The binder covers a largely β-strand surface of a DUF3108 domain-containing protein from Gemmatimonas, where hydrophobic side chains and glycines are bordered by exposed aromatic residues and charged groups. All structures and effects on binding described here come from computational prediction, and none has been measured in a laboratory.

Target sequence: MLLPHSGAAQDAGNAGSAPSARTAFAPVPFKVGESLEFRLQAEWFLVRGHGTASLSVDALDTLRGNPTYRLSFRTKGGITVFKINDAQRSWLDARKLFSHRFEQKLDQTGYKKERTYEFFPGEMRFVSLENPADSGTLASAIPLDDVSFIYFIRTLPLKVGDEYTAARYYKRDGNPVTVRVLRTERIMLPAGEFDAVVVKPIIRTKGLFSEGGEAEVWFSNDARHIPLRVRAKVSIATLTMELKSVTAGPPQ

Starting 66-residue minibinder: MTKEELKLLEKMGEELMEKIKNAKSLEERIKYAKEFFKEVDDELPDIYFLFWVAIKLAVIYAVYSN

The two are predicted to dock like this:
């Protein structure tokens, strides 16, 4: 068996070409092209509001030499001329599952604002591109942001009775974040019927979800851990976000 | 959000709802709501994003329900 593949070109001179540093991507239950659409229902001061949201895995971008999933969370709503169209994006490292960049783009009928935060874990810093004074110290060398935290939770086993605690939110005062897995149940949504696993996020012992507030998040009880429903109540405000549709990404 | 920040937000919301109730036109109600959005963004930058979206949606509907 004399196929020349065994060493001619690729092993010439002790691998004189730098070896490809292909670090394996973390196993994740999502892929580029996945898109989730939600209905939003809100109540505040007894006024009911409605809108839509989406979560999507838009692309695999290279950011500062790192492969990252570009994740988007978009929200829309409004009546006639008074509308909101807000987006948050995260660049989640595909190998080690931490955020490299977090972006917020607000569009509230004539008021537009952009915030872009670059994360430099080696320096334990985050930097605001638009307002350098809005920079700070990371709470973790493996930070997560508002959008990437959602996707990170999908990578957890989510067994009833489990509890996961981490101080990985990029702002120090948003930590620790605890996710408690409460129960399973079968639920009916606009997107159909699902077996779900229900988790309770607890953010700081005195934060929104631990004092005067409560939240539960439903994930599909299968390998995908699709976000299905969010219900949150704090003081006189309520929010329900429920899945309307799932688009799987294209094959390959 | 701290408990103190939640109380501030509730107070700002009460003031906004009163302004909307007493406004003379739809245009004036929209102006008050836009001012509220900017004020919250400036003074409560750590507000949880989904909670903020919920409030904005409810405010938009309040503007049109009077």
């Amino acid at each position: 068996m004399l196929l020349p593949h065994s060493g001619a070109a690729q092993d010439a001179g002790n691998a004189g070409s730098a070896p490809s540093a292909r670090t394996a991507f973390a196993p994740v239950p999502f892929k580029v092209g996945e898109s989730l659409e939600f209905r939003l229902q809100a109540e505040w001061f007894l006024v009911r509001g409605h809108g839509t949201a989406s979560l999507s895995v838009d692309a695999l971008d290279t950011l500062r030499g790192n492969p990252t999933y570009r994740l988007s969370f978009r929200t829309k709503g409004g009546i006639t001329v008074f509308k909101i169209n807000d987006a948050q994006r995260s660049w989640l490292d595909a190998r080690k599952l931490f955020s490299h960049r977090f972006e917020q783009k607000l569009d509230q009928t004539g008021y537009k604002k952009e915030r872009t935060y670059e994360f430099f874990p080696g320096e334990m810093r985050f930097v605001s591109l638009e307002n350098p004074a809005d920079s700070g110290t990371l709470a973790s060398a493996i930070p997560l942001d508002d959008v990437s935290f959602i996707y990170f939770i999908r990578t957890l086993p989510l067994k009833v009775g489990d509890e996961y605690t981490a101080a990985r939110y990029y702002k120090r005062d948003g930590n620790p974040v605890t996710v408690r897995v409460l129960r399973t149940e079968r639920i009916m949504l606009p997107a159909g019927e699902f077996d779900a696993v229900v988790v309770k996020p607890i953010i700081r012992t005195k934060g929104l979800f631990s004092e005067g507030g409560e939240a539960e998040v439903w994930f599909s009880n299968d390998a995908r851990h699709i976000p299905l429903r969010v219900r949150a109540k704090v003081s006189i405000a309520t929010l329900t976000m429920e899945l309307k549709s799932v688009t799987a990404g294209p094959p390959q | 959000m701290t408990k103190e920040e939640l109380k501030l937000l509730e107070k700002m919301g009460e003031e906004l709802m009163e302004k909307i109730k007493n406004a003379k036109s739809l245009e004036e109600r929209i102006k008050y709501a836009k001012e509220f959005f900017k004020e919250v963004d400036d003074e409560l930058p750590d507000i949880y994003f989904l909670f903020w979206v919920a409030i904005k949606l409810a405010v938009i509907y309040a503007v049109y329900s009077n």

Binder helix 3 lies along the strands, reaching from target F73 and L239 to V47 and the loop carrying I79 and F82. Helix 1 meets target W44 and F45, while helix 2 meets target F82, Q108 and Y111. Each candidate is built on the best design so far, called the baseline, and compared with it. Swaps always refer to binder positions.

The first candidate, A33G/K38Y, is predicted to improve binding. In helix 2, Y38 rests against target Y111, which the lysine only grazed, while G33 gives up most of the alanine's contact with target F82. The aromatic pairing may explain the gain, although neither swap is tested alone. Both enter the baseline.

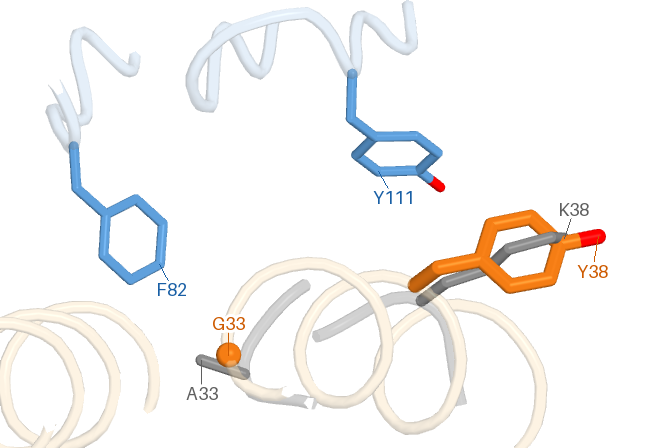
K38Y and A33G beside target Y111 and F82, with old side chains in gray, new ones in orange and target residues in blue. The close-ups each come from a single predicted structure, whose polar contacts are dashed; only those that persist from model to model count as bonds in the text.

K34N/P45Y/K56N scores far below the baseline and has no reliably modelled binding position. The swaps shorten binder K34, which lay against target F82 and T109, and replace a loop proline. They also remove the helix 3 lysine that formed a salt bridge with target D86 and a hydrogen bond with Q108, a plausible part of the loss.

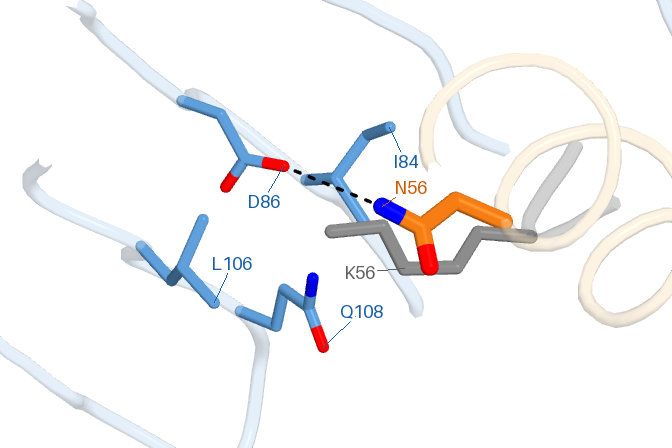
K56N with target I84, D86, L106 and Q108.

D41L/L57R brings a large predicted loss, again without a dependable pose. Leucine cannot reproduce the salt bridges from binder D41 to target K113 and R115, or its hydrogen bond to Y111. Binder L57 sat against target L40, I84 and nearby glycines, a mostly nonpolar patch that probably accommodates arginine poorly.

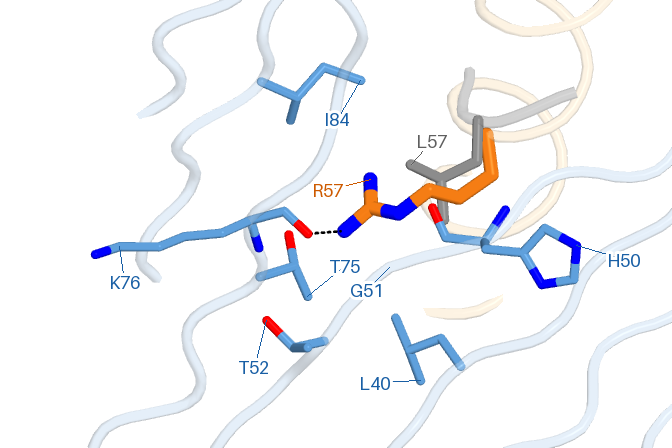
L57R among target L40, H50, G51, T75 and I84.

G13E/Y48I/A62L ranks much lower. Binder E13 and L62 both reach target W44, but binder L9 and F36 lose that ring, and E14 loses target F45. The added bulk may displace the existing packing. In the binder loop, I48 also fails to keep the tyrosine's contact with target F209.

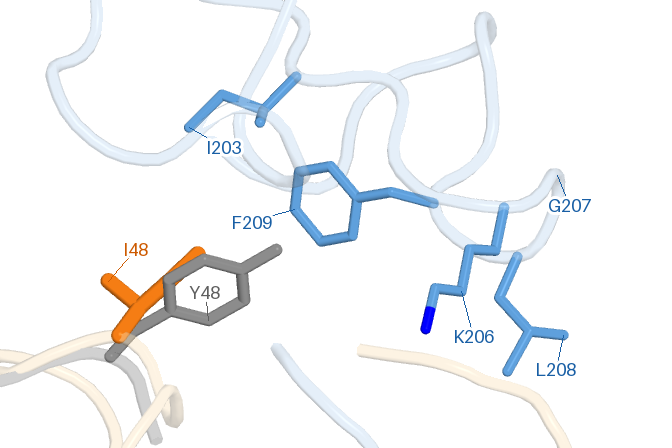
Y48I near target I203, K206, L208 and F209.

M1T/L50I/Y61V is predicted to bind much more weakly. The binder's N-terminus loses its backbone hydrogen bond to target G207. On helix 3, I50 keeps target F73 and L239 but not M241, and V61 exchanges target H50 and I79 for V47. The cost cannot be assigned to any one swap.

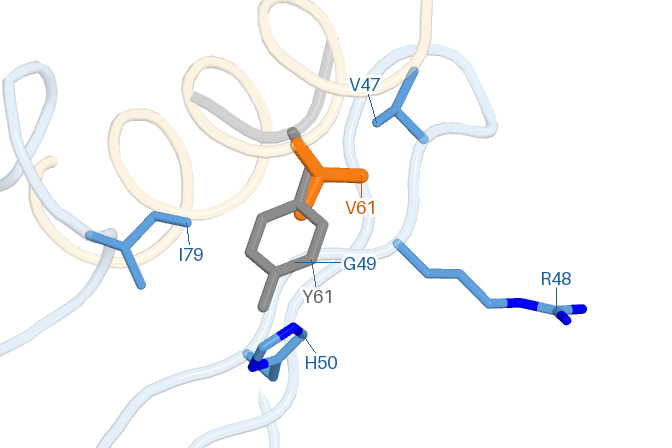
Y61V beside target V47, R48, G49, H50 and I79.

F49S/K56N/V63F falls far below the baseline, leaving the binder's placement uncertain. Serine removes the ring that covered target F73, D86 and Q88, while F63 adds bulk where valine met target F82. The salt bridge from binder K56 is forfeited again, so several changes along helix 3 could contribute.

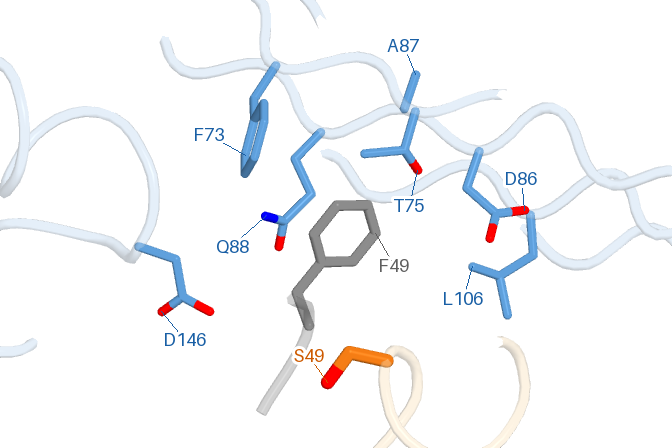
F49S laid onto the earlier design's pose, with target F73, D86, Q88 and L106.

E14F/K34A/I60R is predicted to impair binding severely, and no trustworthy complex emerges. Binder I60 fitted against the target segment from G78 to K83, where a long, charged arginine may be hard to house. The other swaps alter side chains that touched target F45, F82 and T109.

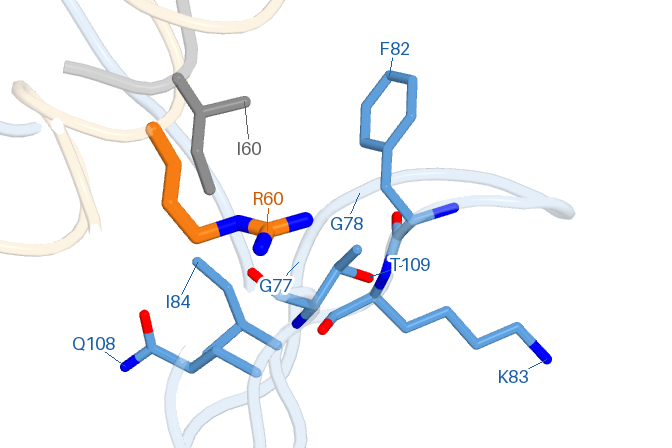
I60R with target G78, F82, K83 and I84.

L50F/F51A/K56A ranks lower. Binder F50 reaches target V230 and A232 in place of M241, but A51 loses target A237. Binder A56 retains only target I84, with no polar bonds to D86 or Q108. Any benefit from the larger ring appears insufficient to offset these truncations.

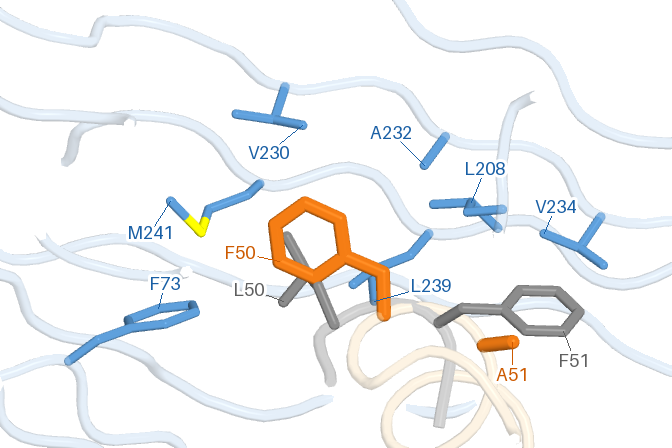
L50F and F51A among target F73, V230, A232, V234 and L239.

D41A/K56Q/I60V gives a large predicted loss. Binder Q56 still hydrogen-bonds to target D86 and Q108, and V60 stays against the target loop. However, neither A41 nor Q56 can form the former salt bridges, suggesting that charge matters at these sites beyond simple contact.

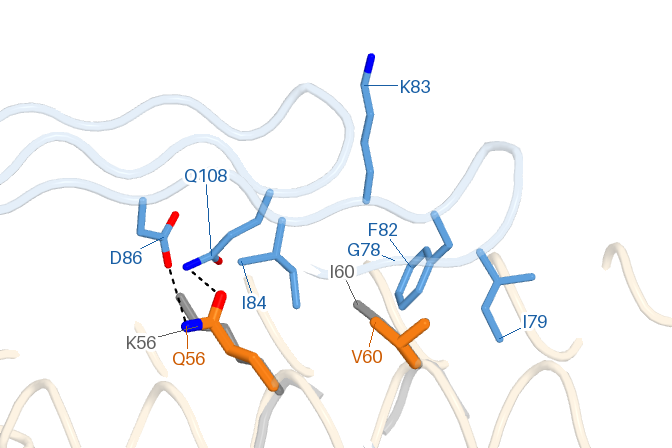
I60V and K56Q with target I79, F82, I84, D86 and Q108.

G13I/I30W/A58V scores far below the baseline. Binder W30 adds target T109, and V58 shifts from target W44 to A42, E43 and V47. Binder I13 now touches W44, but its helix 1 neighbours L9, E14 and M17 lose contacts with target W44 or F45. The resemblance to G13E suggests that glycine lets this helix approach closely.

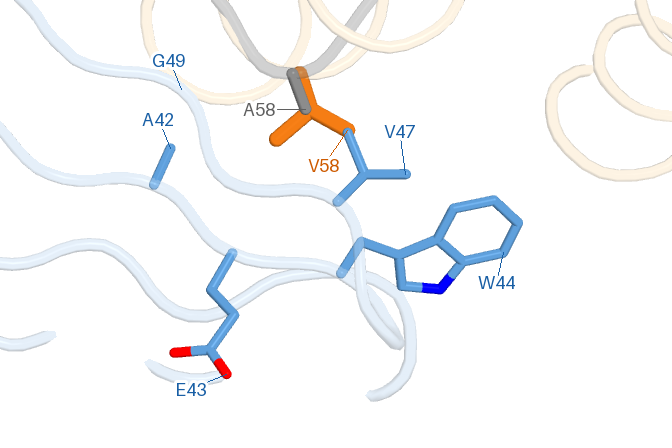
A58V beside target A42, E43, W44 and V47.

W52F/A58T/Y61E is a predicted gain and becomes the baseline. Binder T58 adds target A42, E43 and V47 while keeping W44, which valine did not retain in the preceding candidate. Binder E61 lies against target V47 and R48, whose positive charge may suit it, though no salt bridge is modelled. Binder position 52 remains marginal to the interface, and the individual contributions are unresolved.

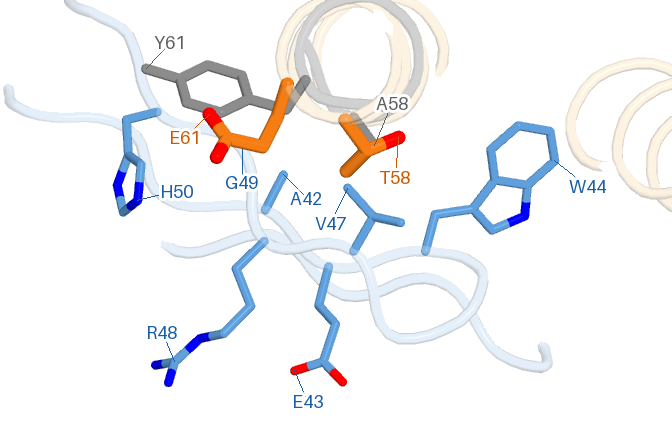
Y61E and A58T with target A42, E43, W44, V47 and R48.

Y38W/V59S ranks far lower, with no well-defined docking. Binder V59 spanned target W44 and F82, and a small polar serine is probably a poor partner for those rings. Tryptophan also enlarges the helix 2 side chain that faced target Y111.

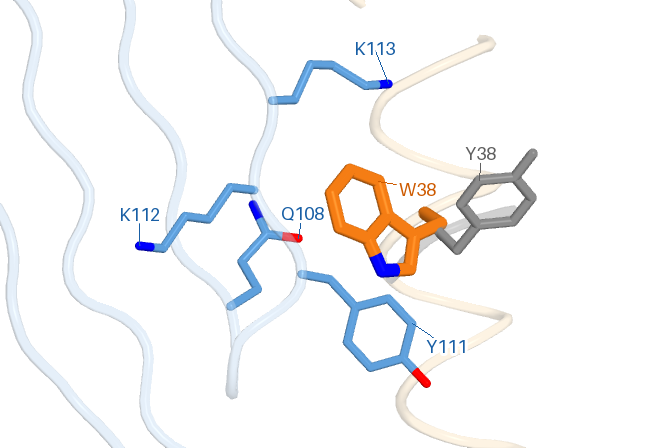
Y38W near target Q108, Y111, K112 and K113.

D41I/Y48L/I60P is predicted to bind far more weakly, and its pose is unresolved. Proline probably distorts helix 3 where it met target F82 and I84. The other swaps remove the carboxylate paired with target R115 and the ring that lay on target L208 and F209.

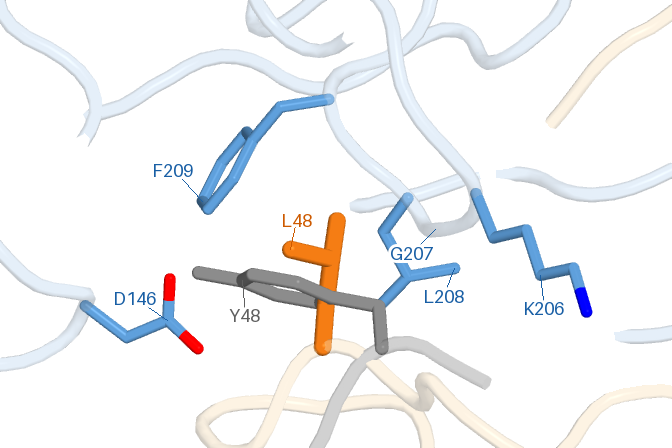
Y48L with target D146, K206, L208 and F209.

Y38W/D46P/Y64R scores below the baseline. Binder P46 loses the salt bridge to target K171, while R64 keeps contact with target I79 but loses F82 and the hydrogen bonds to that loop's backbone. Binder W38 still meets target Y111, hinting that V59S was the more disruptive swap in the earlier pair.

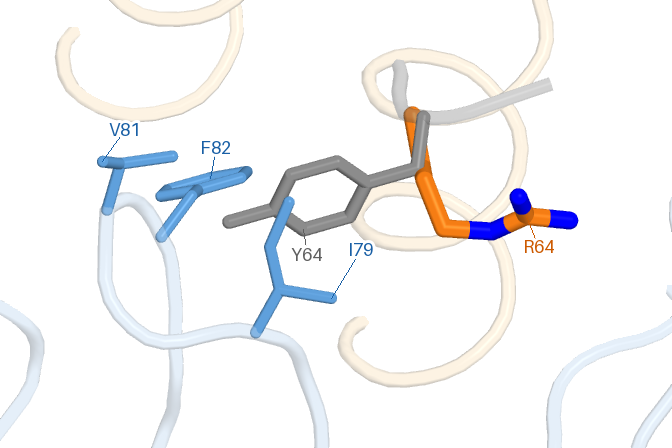
Y64R beside target I79, V81 and F82.

F37W/Y48R/V63Y produces a large predicted loss and cannot be placed with confidence. Binder F37 and V63 both touched target F82, so enlarging them together may crowd it. Arginine in the binder loop also replaces an aromatic contact with a positive charge near target K206.

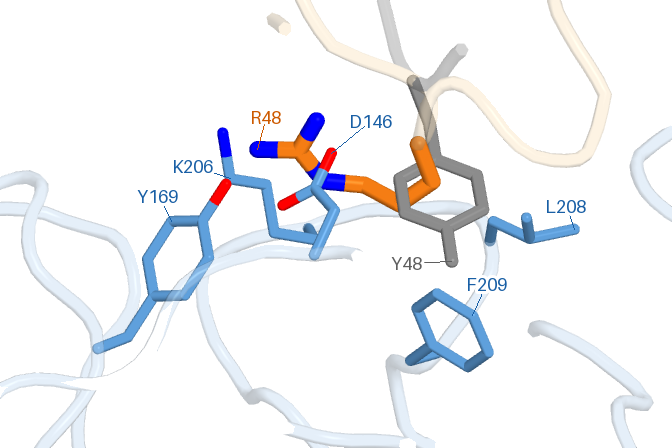
Y48R laid onto the earlier design's pose, with target D146, Y169, K206, L208 and F209.

F37N/D46Y/F49V ranks much lower. Binder N37 only brushes target F82 and Q108, and Y46 touches target K171 without the former charge pairing. Binder V49 keeps target F73 and Q88 and adds D146, but loses D86, A87 and L106. Reduced aromatic coverage and the missing salt bridge are both plausible causes.

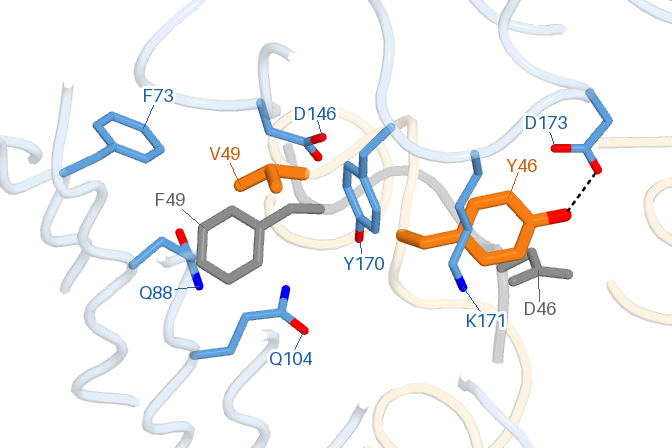
F49V and D46Y with target F73, Q88, D146 and K171.

I30V/Y38K/Y48D is predicted to bind more tightly, and all three swaps carry forward. Binder D48 trades aromatic packing for a salt bridge to target K206, despite the like charge of target D146 nearby. That pairing may drive the gain, and it was unavailable to isoleucine, leucine or arginine here. Binder V30 keeps target F82, and the restored K38 now lies against target Y111, so that contact does not require tyrosine.

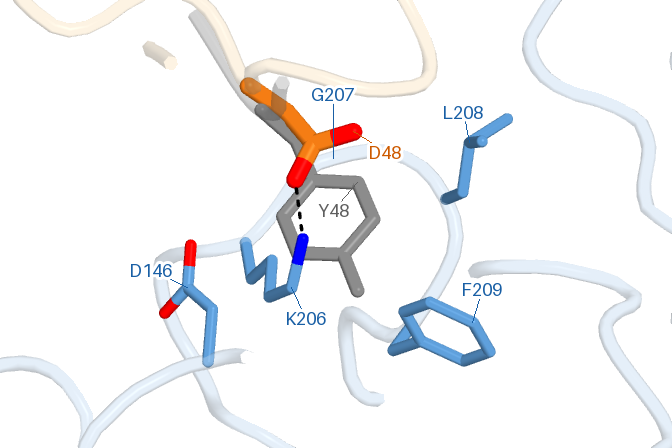
Y48D among target D146, K206, L208 and F209.

F51L/T58N/Y64N is predicted to impair binding. Binder L51 scarcely reaches target V234 and A237, and N64 loses the tyrosine's hydrogen bonds to the target loop from I79 to F82. Binder N58 gains hydrogen bonds to the backbone of target A42 and V47, apparently without making up the difference.

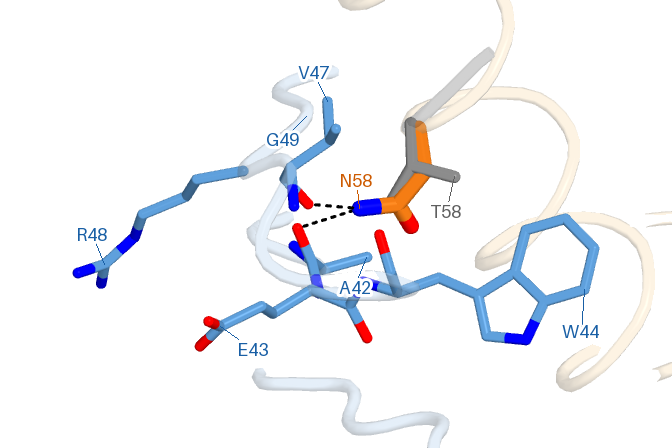
T58N beside target A42, E43, W44 and V47.

The best design overall is the baseline established by I30V/Y38K/Y48D. It differs from the start by I30V/A33G/Y48D/W52F/A58T/Y61E, ranks far above it and has a confidently predicted interface.

Final sequence: MTKEELKLLEKMGEELMEKIKNAKSLEERVKYGKEFFKEVDDELPDIDFLFFVAIKLTVIEAVYSN

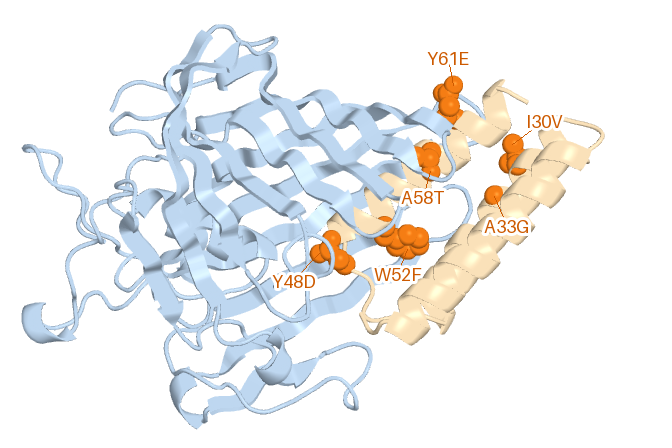
The final complex, with the target in pale blue, the binder in pale orange and side chains that differ from the start as orange spheres.

Because the swaps come in groups, preferences at single positions remain inferences. The predictions favor a hydrophobic face on binder helix 3: F49, L50 and F51 over the target patch around F73, V234 and L239, L57 against target L40, and V59, I60 and V63 around target F82, joined by binder F37. Near target W44, they favor glycine at binder position 13 and accommodate threonine at 58. Binder Y64 supplies both a ring and hydrogen bonds to the target loop beginning at I79.

Around this core, the predictions favor complementary charges, with binder D41, D46, D48 and K56 facing target R115, K171, K206 and D86, respectively. They disfavor neutralizing those pairs, adding bulk at binder position 13, shrinking the aromatics at 37, 49, 51 and 64, and placing arginine, serine or proline in the hydrophobic face of helix 3.